An aspartate on a surface loop of bacterial ribose-5-phosphate isomerase drew side chains from both halves of a designed antibody Fv. That enzyme was the target of the design steps described here.

Target sequence: MIKYSKIFIACDHAGLELKNFLIKSNPKIKFEDLGTNTDESVDYPDFADRVAEKVSQDQHSYGVLVCGSGQGMAMRANKYQNIRAALTWSEEVAKLSRQHNNANILVFGGRLTDHKLASNMLNVFFSTEFEGGRHARRVEKVGSKPKC

Starting Fv: VH: EVQLQESGPSLVKPSQTLSLTCSVTGDSIDIYLRSWIRKFPGNKLEYMGYIFFITSASYHPSLKSRISITRDTSKNQYYLQLNSVTTEDTATYYCARNRLYYWGQGTSVTVSS VL: DIVLTQSPATLSVTPGDSVSLSCRASQSVDDELHWYQQKSHESPRLLIKYISQLFSGIPSRFSGSGSGTDFTLSINSVETEDFGMYFCQQNFGRPKTFGGGTKLEIK

Here is the predicted structure of the unmutated complex.
């Protein structure tokens, strides 16, 4: 396990059951659950914002976001300058997002991802250290404000 | 494999309370939304309501005054209570996970005097 | 309530035929439209989720299509094991509702 202060987790209605599966299947991880927690339709950007704001405030905090495809959560979270949200669909992608990209938010598509595979990807993500070295310069460029 | 099994009386008199149990094996009832559905004579299905471990139950508006869905995590069971039944509550009752991936086998309940 | 209207009410076919079952919603249900099969003396089982996504273990002769308010379940080359009731179901509106069903029977 990497060292962390907090792991925040949120979803829209399409990610509700995967979010709860991840929490219940990983009891050694103390998630801070930021919603949603009902089957009512909600707007995923509101929940991406909740997690992204918390993770932006603390370099030792991480996030997990789940929506239908994961695309909207990743796109919205990546609007935050200090956020590197990784949409993942395999254990290798989850590993590389940490090793090479220093991802701080893990994103799943709740409608498209096998729940056991998602739990495996989560464990890979949170057990993989950033490699640093030449990757650090590239990660810094990812986080810099683009010219336009 | 996840399995859900309904149990309870097959005959209930009008004005009494219908009480059903859903016994679950293969997962914890705290993982997914847990729901009750019923099928009337004539093949009409009605989604009655659900519970989720972190929030209170949610019910069909027409049943809200007389329905209760509860759980006991130590027994891995959840329950339907329907008060003040009439003959119009005669149906086959199913428990299911919300998003309805898994269903119990159903239990037939007749409400008659 | 969002009303789901299924047609036809009954469909009689010979094994090997290809068929389409209609489900129409009284208002948009976004992509929250799902299809279930219920054979005699069995519980409903999920066939298709989110309009067109085949559920695990369901034969590829089943498919779903549509958008907004008009949806179709298709069965390519009906087998004798396919007869029974078919229901559409929506999770977009509250309460969640089912269609009235189409009975598929062998001619």
């Amino acid at each position: 396990m990497i060292k962390y202060s907090k792991i925040f987790i949120a979803c829209d209605h399409a990610g509700l059951e995967l979010k709860n599966f991840l929490i219940k299947s990983n009891p050694k991880i103390k998630f801070e659950d930021l919603g949603t927690n009902t089957d009512e339709s909600v707007d995923y950007p509101d929940f991406a914002d909740r997690v992204a704001e918390k993770v932006s405030q603390d370099q030792h905090s991480y996030g997990v976001l789940v929506c239908g495809s994961g695309q909207g959560m990743a796109m919205r979270a990546n609007k935050y300058q200090n956020i590197r949200a990784a949409l993942t669909w395999s254990e290798e992608v989850a590993k590389l997002s940490r090793q090479h990209n220093n991802a701080n938010i893990l994103v799943f598509g709740g409608r498209l991802t096998d729940h056991k595979l998602a739990s495996n990807m989560l464990n890979v993500f949170f057990s993989t250290e950033f490699e640093g070295g030449r990757h650090a310069r590239r990660v810094e460029k990812v986080g810099s404000k683009p010219k336009c | 494999e996840v399995q859900l099994q309904e149990s309870g009386p097959s005959l209930v008199k009008p004005s009494q309370t219908l009480s059903l149990t859903c016994s679950v094996t293969g997962d914890s009832i705290d993982i997914y939304l847990r729901s009750w559905i019923r099928k009337f004579p004539g093949n009409k299905l009605e989604y009655m309501g659900y519970i989720f471990f972190i929030t209170s139950a949610s019910y069909h508006p027409s049943l809200k005054s007389r329905i209760s869905i509860t759980r006991d995590t130590s027994k891995n069971q959840y329950y339907l209570q329907l008060n003040s039944v009439t003959t119009e509550d005669t149906a086959t009752y199913y428990c299911a996970r919300n998003r309805l991936y898994y269903w119990g086998q159903g239990t037939s309940v007749t409400v008659s005097s | 309530d969002i009303v789901l209207t299924q047609s036809p009410a009954t469909l009689s076919v010979t094994p090997g035929d290809s068929v389409s079952l209609s489900c129409r919603a009284s208002q948009s249900v976004d992509d929250e439209l799902h299809w279930y099969q219920q054979k005699s003396h069995e519980s409903p089982r999920l066939l298709i989720k989110y309009i067109s996504q085949l559920f695990s273990g369901i034969p590829s002769r089943f498919s779903g299509s549509g958008s907004g308010t008009d949806f179709t379940l298709s069965i390519n080359s009906v087998e004798t094991e396919d007869f029974g009731m078919y229901f559409c179901q929506q999770n977009f509106g509250r309460p969640k509702t089912f269609g009235g069903g189409t009975k598929l029977e062998i001619k």

The structures and effects below are all model predictions, and none has been checked at the bench. Residues are numbered sequentially along each chain, without an antibody numbering scheme, and binder residues are marked VH or VL.

The aspartate, target Asp39, began in salt bridges with VH Arg99, VL Arg94 and VL Lys96. Nearby, VH CDR1 lay along a target helix bearing Glu17, Asn20, Phe21 and Lys24, while VL Asp31 and VL Glu32 paired with target Arg111. Each step mutated the incumbent, the best design so far, and was compared with it.

## Step 1: Around the aspartate loop

VH Tyr50His and VH Thr55Asp changed residues that touched target Asp39 and Asn37, while VL Glu32Pro replaced a partner of target Arg111. Adding them was predicted to make binding far weaker, and the starting design stayed. No reliable pose emerged. Putting an acid near an acidic loop and taking one from an arginine could both have hurt.

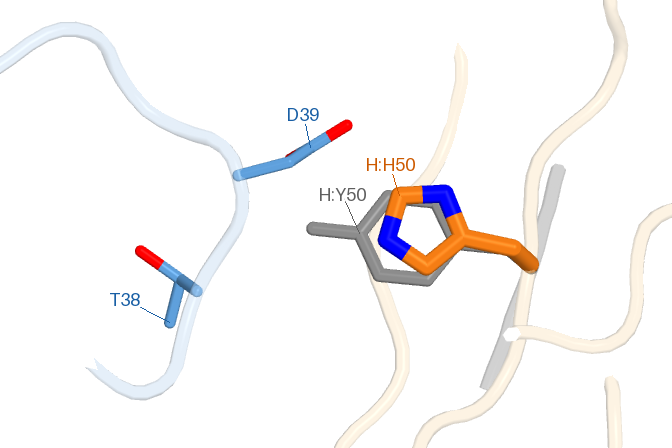
VH Tyr50His near target Thr38 and Asp39, with the old side chain gray, the new one orange and target residues blue. Each close-up shows one of several predicted models, with close polar atoms joined by dashes; the text goes by what most predictions agree on, which may be fewer bonds.

## Step 2: Across three loops

VH Ile31Val shortened a side chain resting on target Phe21 and Lys24. VH Arg99Leu replaced a partner of target Asp39, and VL Tyr50Asn a ring lying against target Arg111. The trio made for a far worse predicted binder and was dropped. The model could not place it confidently, perhaps because leucine cannot form a salt bridge and the other replacements offer less packing surface.

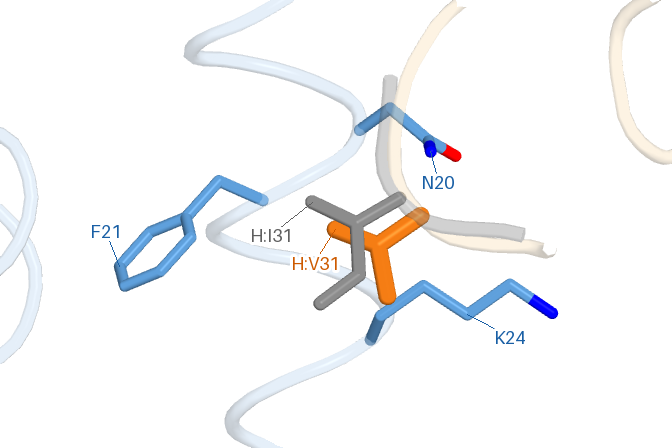
VH Ile31Val, laid onto the earlier design's pose, with target Asn20, Phe21 and Lys24.

## Step 3: Aromatics become aliphatics

VH Tyr32Leu replaced a ring that touched target Glu17 and hydrogen-bonded to His115. VH Phe52Met replaced one against target Leu16 and Asn20. Given these, the model expected greatly diminished binding, so the incumbent stood. With no dependable pose, one can only infer that the flat rings or the tyrosine hydroxyl mattered.

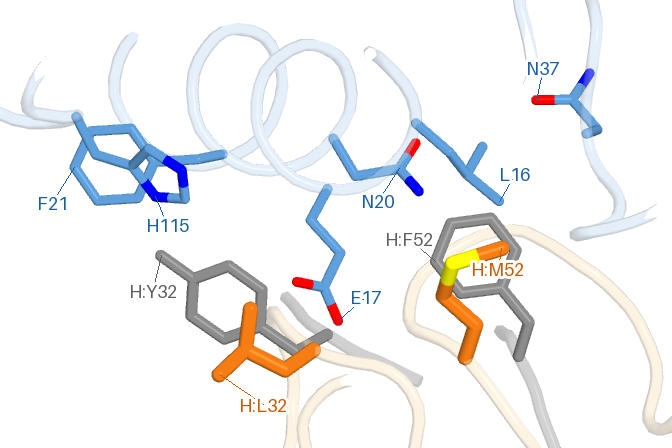
VH Tyr32Leu and Phe52Met among target Leu16, Glu17, Asn20 and His115.

## Step 4: VH CDR1 and CDR2

This step combined VH Leu33Phe, Ile54Lys and Ser56Leu. The old leucine touched target Asp39 and made a backbone hydrogen bond to Glu17, the isoleucine met target Asn37, and the serine had no lasting contact. Following the mutations, the modelled complex was more stable, and this became the incumbent.

VH Phe33 kept the backbone bond and spread across target Leu16, Glu17 and Asp39. VH Lys54 formed a salt bridge with target Asp33, VH Leu56 reached Thr38, and VH Phe52 gained contact with Glu17. Fuller packing between helix and loop probably helped, though no single mutation can take the credit.

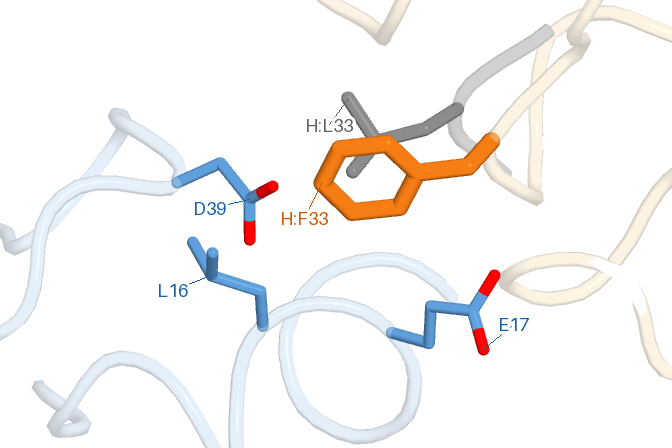
VH Leu33Phe beside target Leu16, Glu17 and Asp39.

## Step 5: Beside the contact residues

VH Asn98Gly removed a side chain at a position hydrogen-bonded to target Glu17. VH Arg34Ser and VL Asn91Arg changed residues with no persistent target contact. Adding all three was predicted to weaken binding, and they were discarded. VH Gly98 only grazed Glu17, the other two still made no steady contact, and VH Leu56 left target Thr38. The lost bond or a shift in loop support might have been responsible.

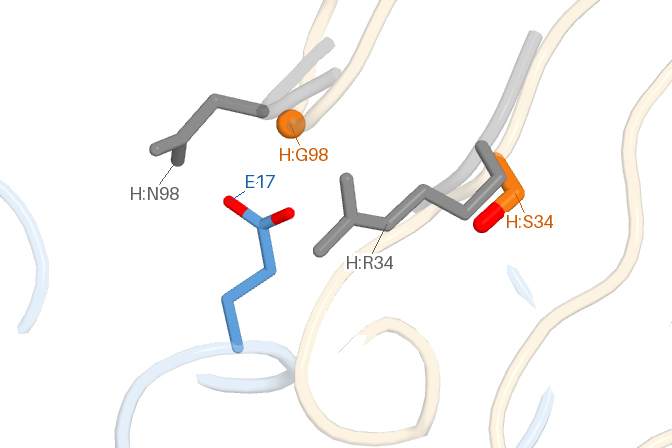
VH Asn98Gly and Arg34Ser, with target Glu17.

## Step 6: Near target Lys24

VH Asp30Glu lengthened an acid that formed a salt bridge with target Lys24, and VH Phe53Asn replaced a ring against Asn20 and Lys24. The pair made for a better predicted binder and was carried forward.

VH Glu30 kept only the backbone hydrogen bond to target Asn20, and VH Asn53 had no steady partner. VH Lys54 also lost its salt bridge, and VH Phe52 its contact with Glu17. These losses do not explain the gain, but they suggest those contacts were dispensable.

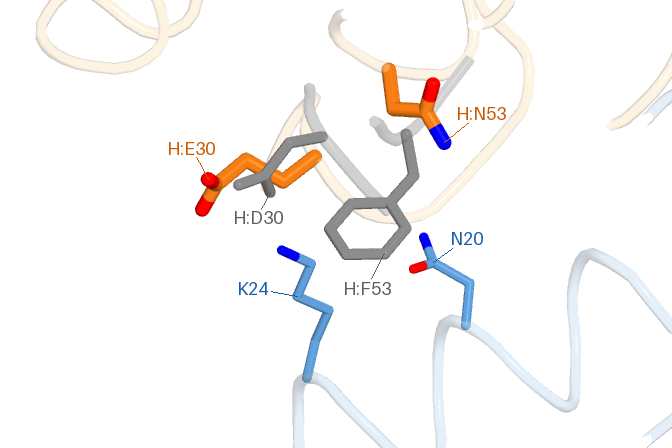
VH Asp30Glu and Phe53Asn near target Asn20 and Lys24.

## Step 7: VH CDR1 and CDR3

VH Ile31Phe enlarged a residue touching target Phe21. With it came VH Asn98Gly, again at the Glu17 hydrogen bond, and VH Tyr101Met, at a position without steady contact. Given these, the model expected improved binding, and the variant took over as incumbent.

VH Phe31 covered target Phe21 and Lys24 while keeping its backbone bond to Asn20. VH Gly98 barely met Glu17, but VH Arg99 traded a hydrogen bond with target His13 for a backbone bond to Glu17, and VH Phe52 regained contact there. VH Met101 stayed clear. The larger ring plausibly suited the helix face, and glycine may have let CDR3 settle. Its presence here also means Asn98Gly alone is an unconvincing explanation for step 5.

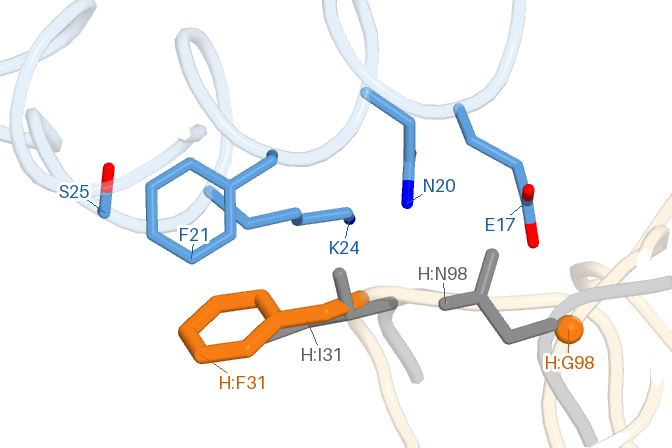
VH Ile31Phe and Asn98Gly with target Glu17, Asn20, Phe21 and Lys24.

## Step 8: Partners of target Asp39

VH Phe33Leu, Tyr50Asn and Arg99Tyr changed residues that met target Asp39 through packing, a hydrogen bond and a salt bridge, respectively. Following these mutations, the predicted complex was far less stable, and the incumbent held. No trustworthy pose was found. Leucine had been tolerated in the starting design, so the other changes, or the combined loss around Asp39, seem likelier causes.

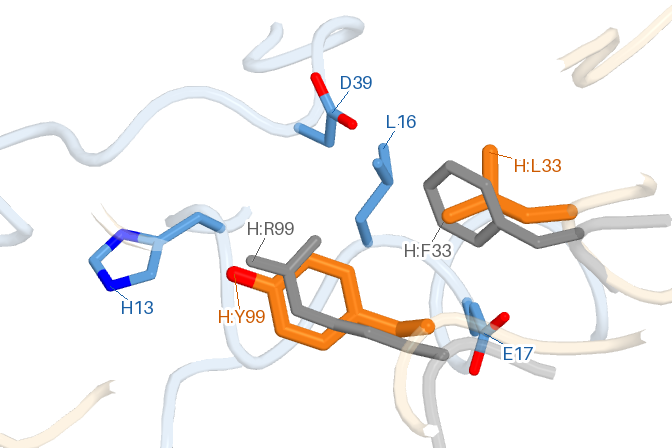
VH Phe33Leu and Arg99Tyr with target His13, Leu16, Glu17 and Asp39.

## Step 9: Around target Arg111

VL Glu32Asp and Tyr50Leu altered a salt bridge partner and a packing partner of target Arg111, while VH Gly98Pro replaced the glycine grazing Glu17. Adding them was expected to make binding much weaker, and none was kept. Both VL contacts survived and the proline still grazed Glu17, but VH Arg99 lost its backbone bond to that residue. The rigid proline may have distorted its neighbor's backbone.

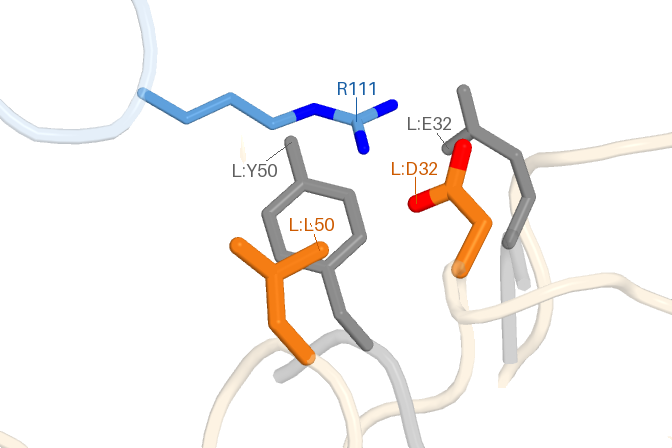
VL Tyr50Leu and Glu32Asp beside target Arg111.

## Step 10: Two acidic positions

VH Glu30Lys reversed the charge of a residue backbone-bonded to target Asn20, and VL Asp31Glu lengthened a partner of target Arg111. They made for a worse predicted binder and were set aside. Both interactions persisted, but VH Lys30 now lay against target Lys24, with VH Arg71 close by. Crowded positive charges were a plausible cause.

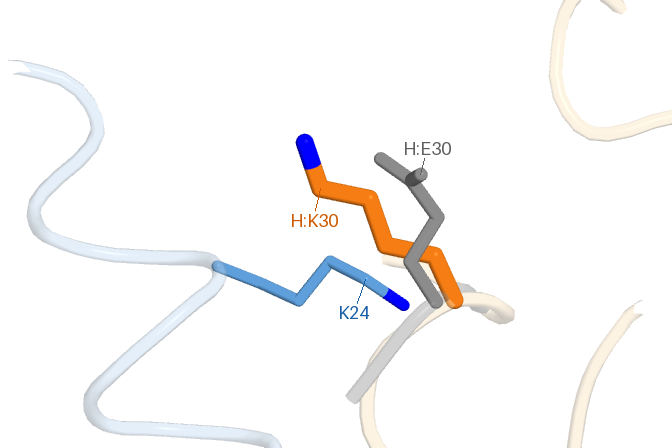
VH Glu30Lys beside target Lys24.

## Step 11: Related side chains

VH Phe33Ile replaced the ring spanning target Leu16, Glu17 and Asp39. VH Arg99Lys changed a partner of Asp39, and VL Lys49Asn a framework residue brushing target Arg111. Given these, the model expected sharply diminished binding, leaving the incumbent in place. The pose was too uncertain to read. Isoleucine may not fill the ring's space, and lysine may not match arginine's reach and bonding geometry.

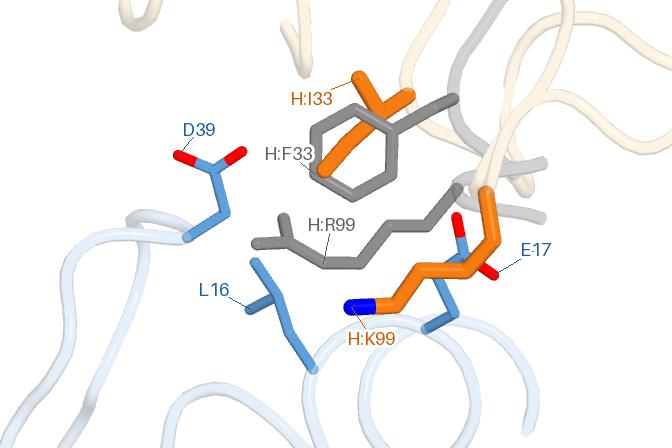
VH Phe33Ile and Arg99Lys with target Leu16, Glu17 and Asp39.

## Step 12: Polar replacements

VH Phe31Thr and Phe33Gln replaced the rings on target Phe21 and Leu16, and VH Gly98His added bulk beside Glu17. Following them, the modelled complex was far less stable, and the variant was rejected. It had no convincing pose, which fits a loss of hydrophobic packing, although the histidine could also have crowded CDR3.

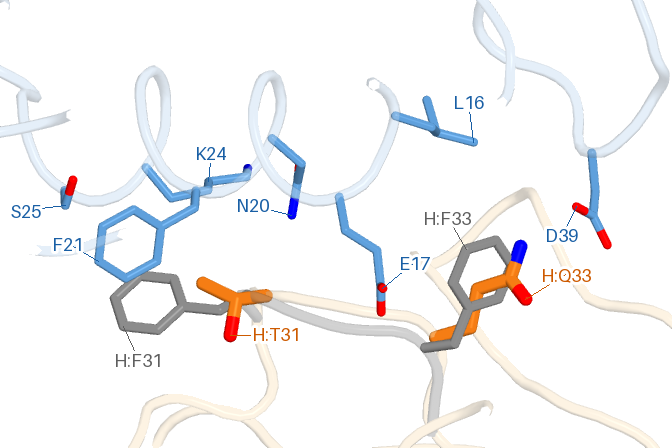
VH Phe31Thr and Phe33Gln, laid onto the earlier design's pose, with target Leu16, Glu17, Phe21 and Lys24.

## Step 13: Side-chain shape and backbone rigidity

VH Leu56Ile, VH Gly98Pro and VL Tyr50Met changed residues that touched target Thr38, grazed Glu17 and lay against Arg111, respectively. Adding them was predicted to weaken binding greatly, so the incumbent remained.

VH Ile56 reached both Thr38 and Asp39, and VH Pro98 pressed on Glu17, but VL Met50 hardly met Arg111. VH Phe33 lost target Leu16, and VH Tyr50 stopped packing against Asp39. VH Arg99 again lost its backbone bond and now sat near the like-charged Arg111. This strengthened the suspicion of proline, though both proline variants also lacked VL Tyr50.

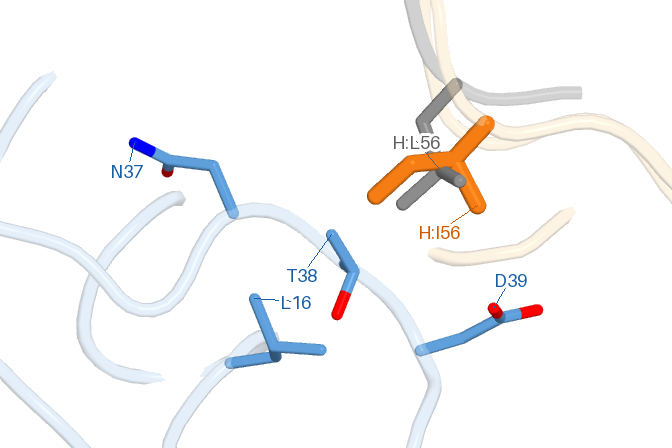
VH Leu56Ile with target Leu16, Asn37, Thr38 and Asp39.

## Step 14: All three VH loops

VH Tyr32Phe removed the hydroxyl at target His115, VH Leu56Pro changed the residue on Thr38, and VH Arg99Tyr replaced the charge at Asp39. The result was a far worse predicted binder, which was not kept.

VH Phe32 still packed but made no hydrogen bond, and VH Pro56 lost contact. VH Tyr99 retained the backbone bond to target Glu17 without the salt bridge, while VH Phe31 lost its bond to Asn20. Ring packing apparently could not make up for these losses.

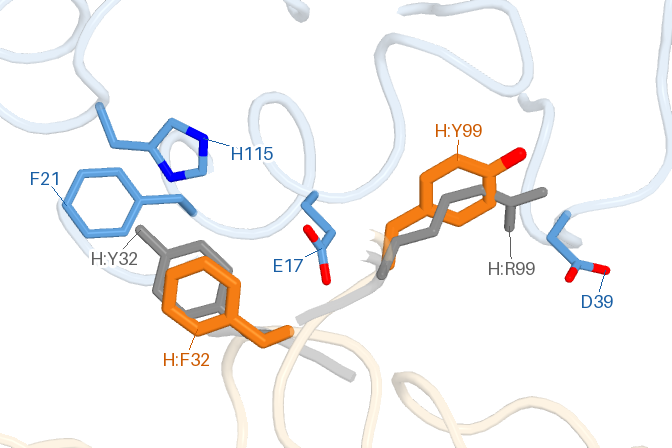
VH Tyr32Phe and Arg99Tyr with target Glu17, Phe21, Asp39 and His115.

## Step 15: VL CDR2 and CDR3

VL Gln53Thr and Asn91His changed residues without steady target contact. VL Arg94Asn replaced an arginine that by now only brushed target Glu40. Given these, the model expected essentially unaltered binding, and the incumbent was retained. VL Asn94 just grazed target Asp39 and the others stayed clear, suggesting these positions contributed little.

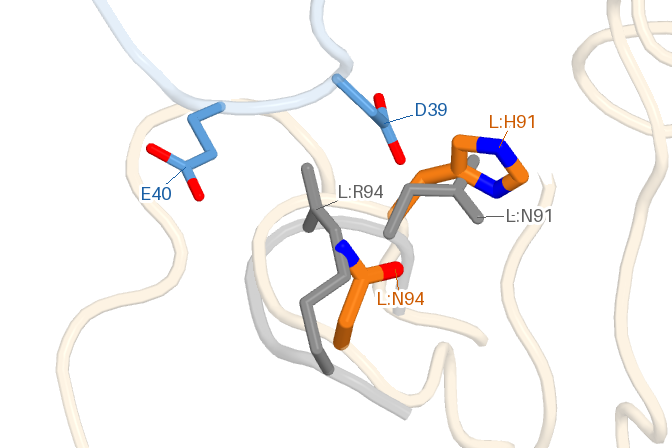
VL Arg94Asn and Asn91His with target Asp39 and Glu40.

## What the predictions favor

The best design came from step 7. It carried VH Asp30Glu, Ile31Phe, Leu33Phe, Phe53Asn, Ile54Lys, Ser56Leu, Asn98Gly and Tyr101Met, with VL unchanged. It had a confidently modelled interface and was predicted to bind far better than the start.

Final Fv: VH: EVQLQESGPSLVKPSQTLSLTCSVTGDSIEFYFRSWIRKFPGNKLEYMGYIFNKTLASYHPSLKSRISITRDTSKNQYYLQLNSVTTEDTATYYCARGRLMYWGQGTSVTVSS VL: DIVLTQSPATLSVTPGDSVSLSCRASQSVDDELHWYQQKSHESPRLLIKYISQLFSGIPSRFSGSGSGTDFTLSINSVETEDFGMYFCQQNFGRPKTFGGGTKLEIK

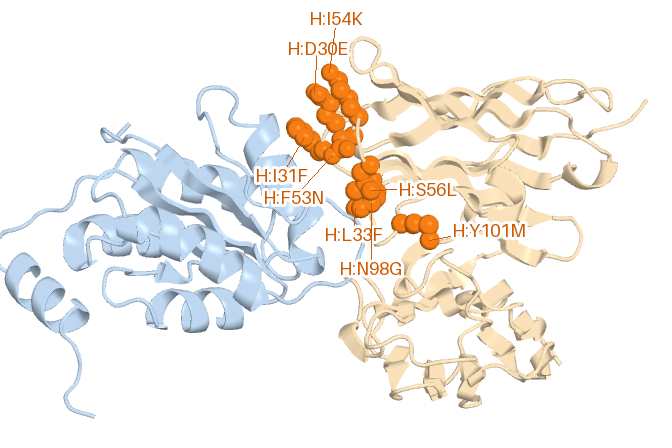
The final complex, with the target pale blue, the binder pale orange and side chains that differ from the start as orange spheres.

Because mutations always came in groups, preferences at single positions remain inferences. Along the target's helices, the predictions favor aromatics: VH Phe31 on Phe21 and Lys24, VH Phe33 and Phe52 on Leu16 and Glu17, and VH Tyr32 hydrogen-bonded to His115. Backbone bonds to target Asn20 and Glu17 accompany this packing, and VH Leu56 covers Thr38.

At target Asp39, they favor the positive charges of VH Arg99 and VL Lys96, alongside the hydrogen-bonding VH Tyr50. Every variant that replaced VH Arg99 fared far worse. At target Arg111, they favor acids at VL positions 31 and 32 and tyrosine at VL position 50.

The predictions argue against small or polar replacements for those rings, proline in place of the flexible VH Gly98, and added positive charge near target Lys24.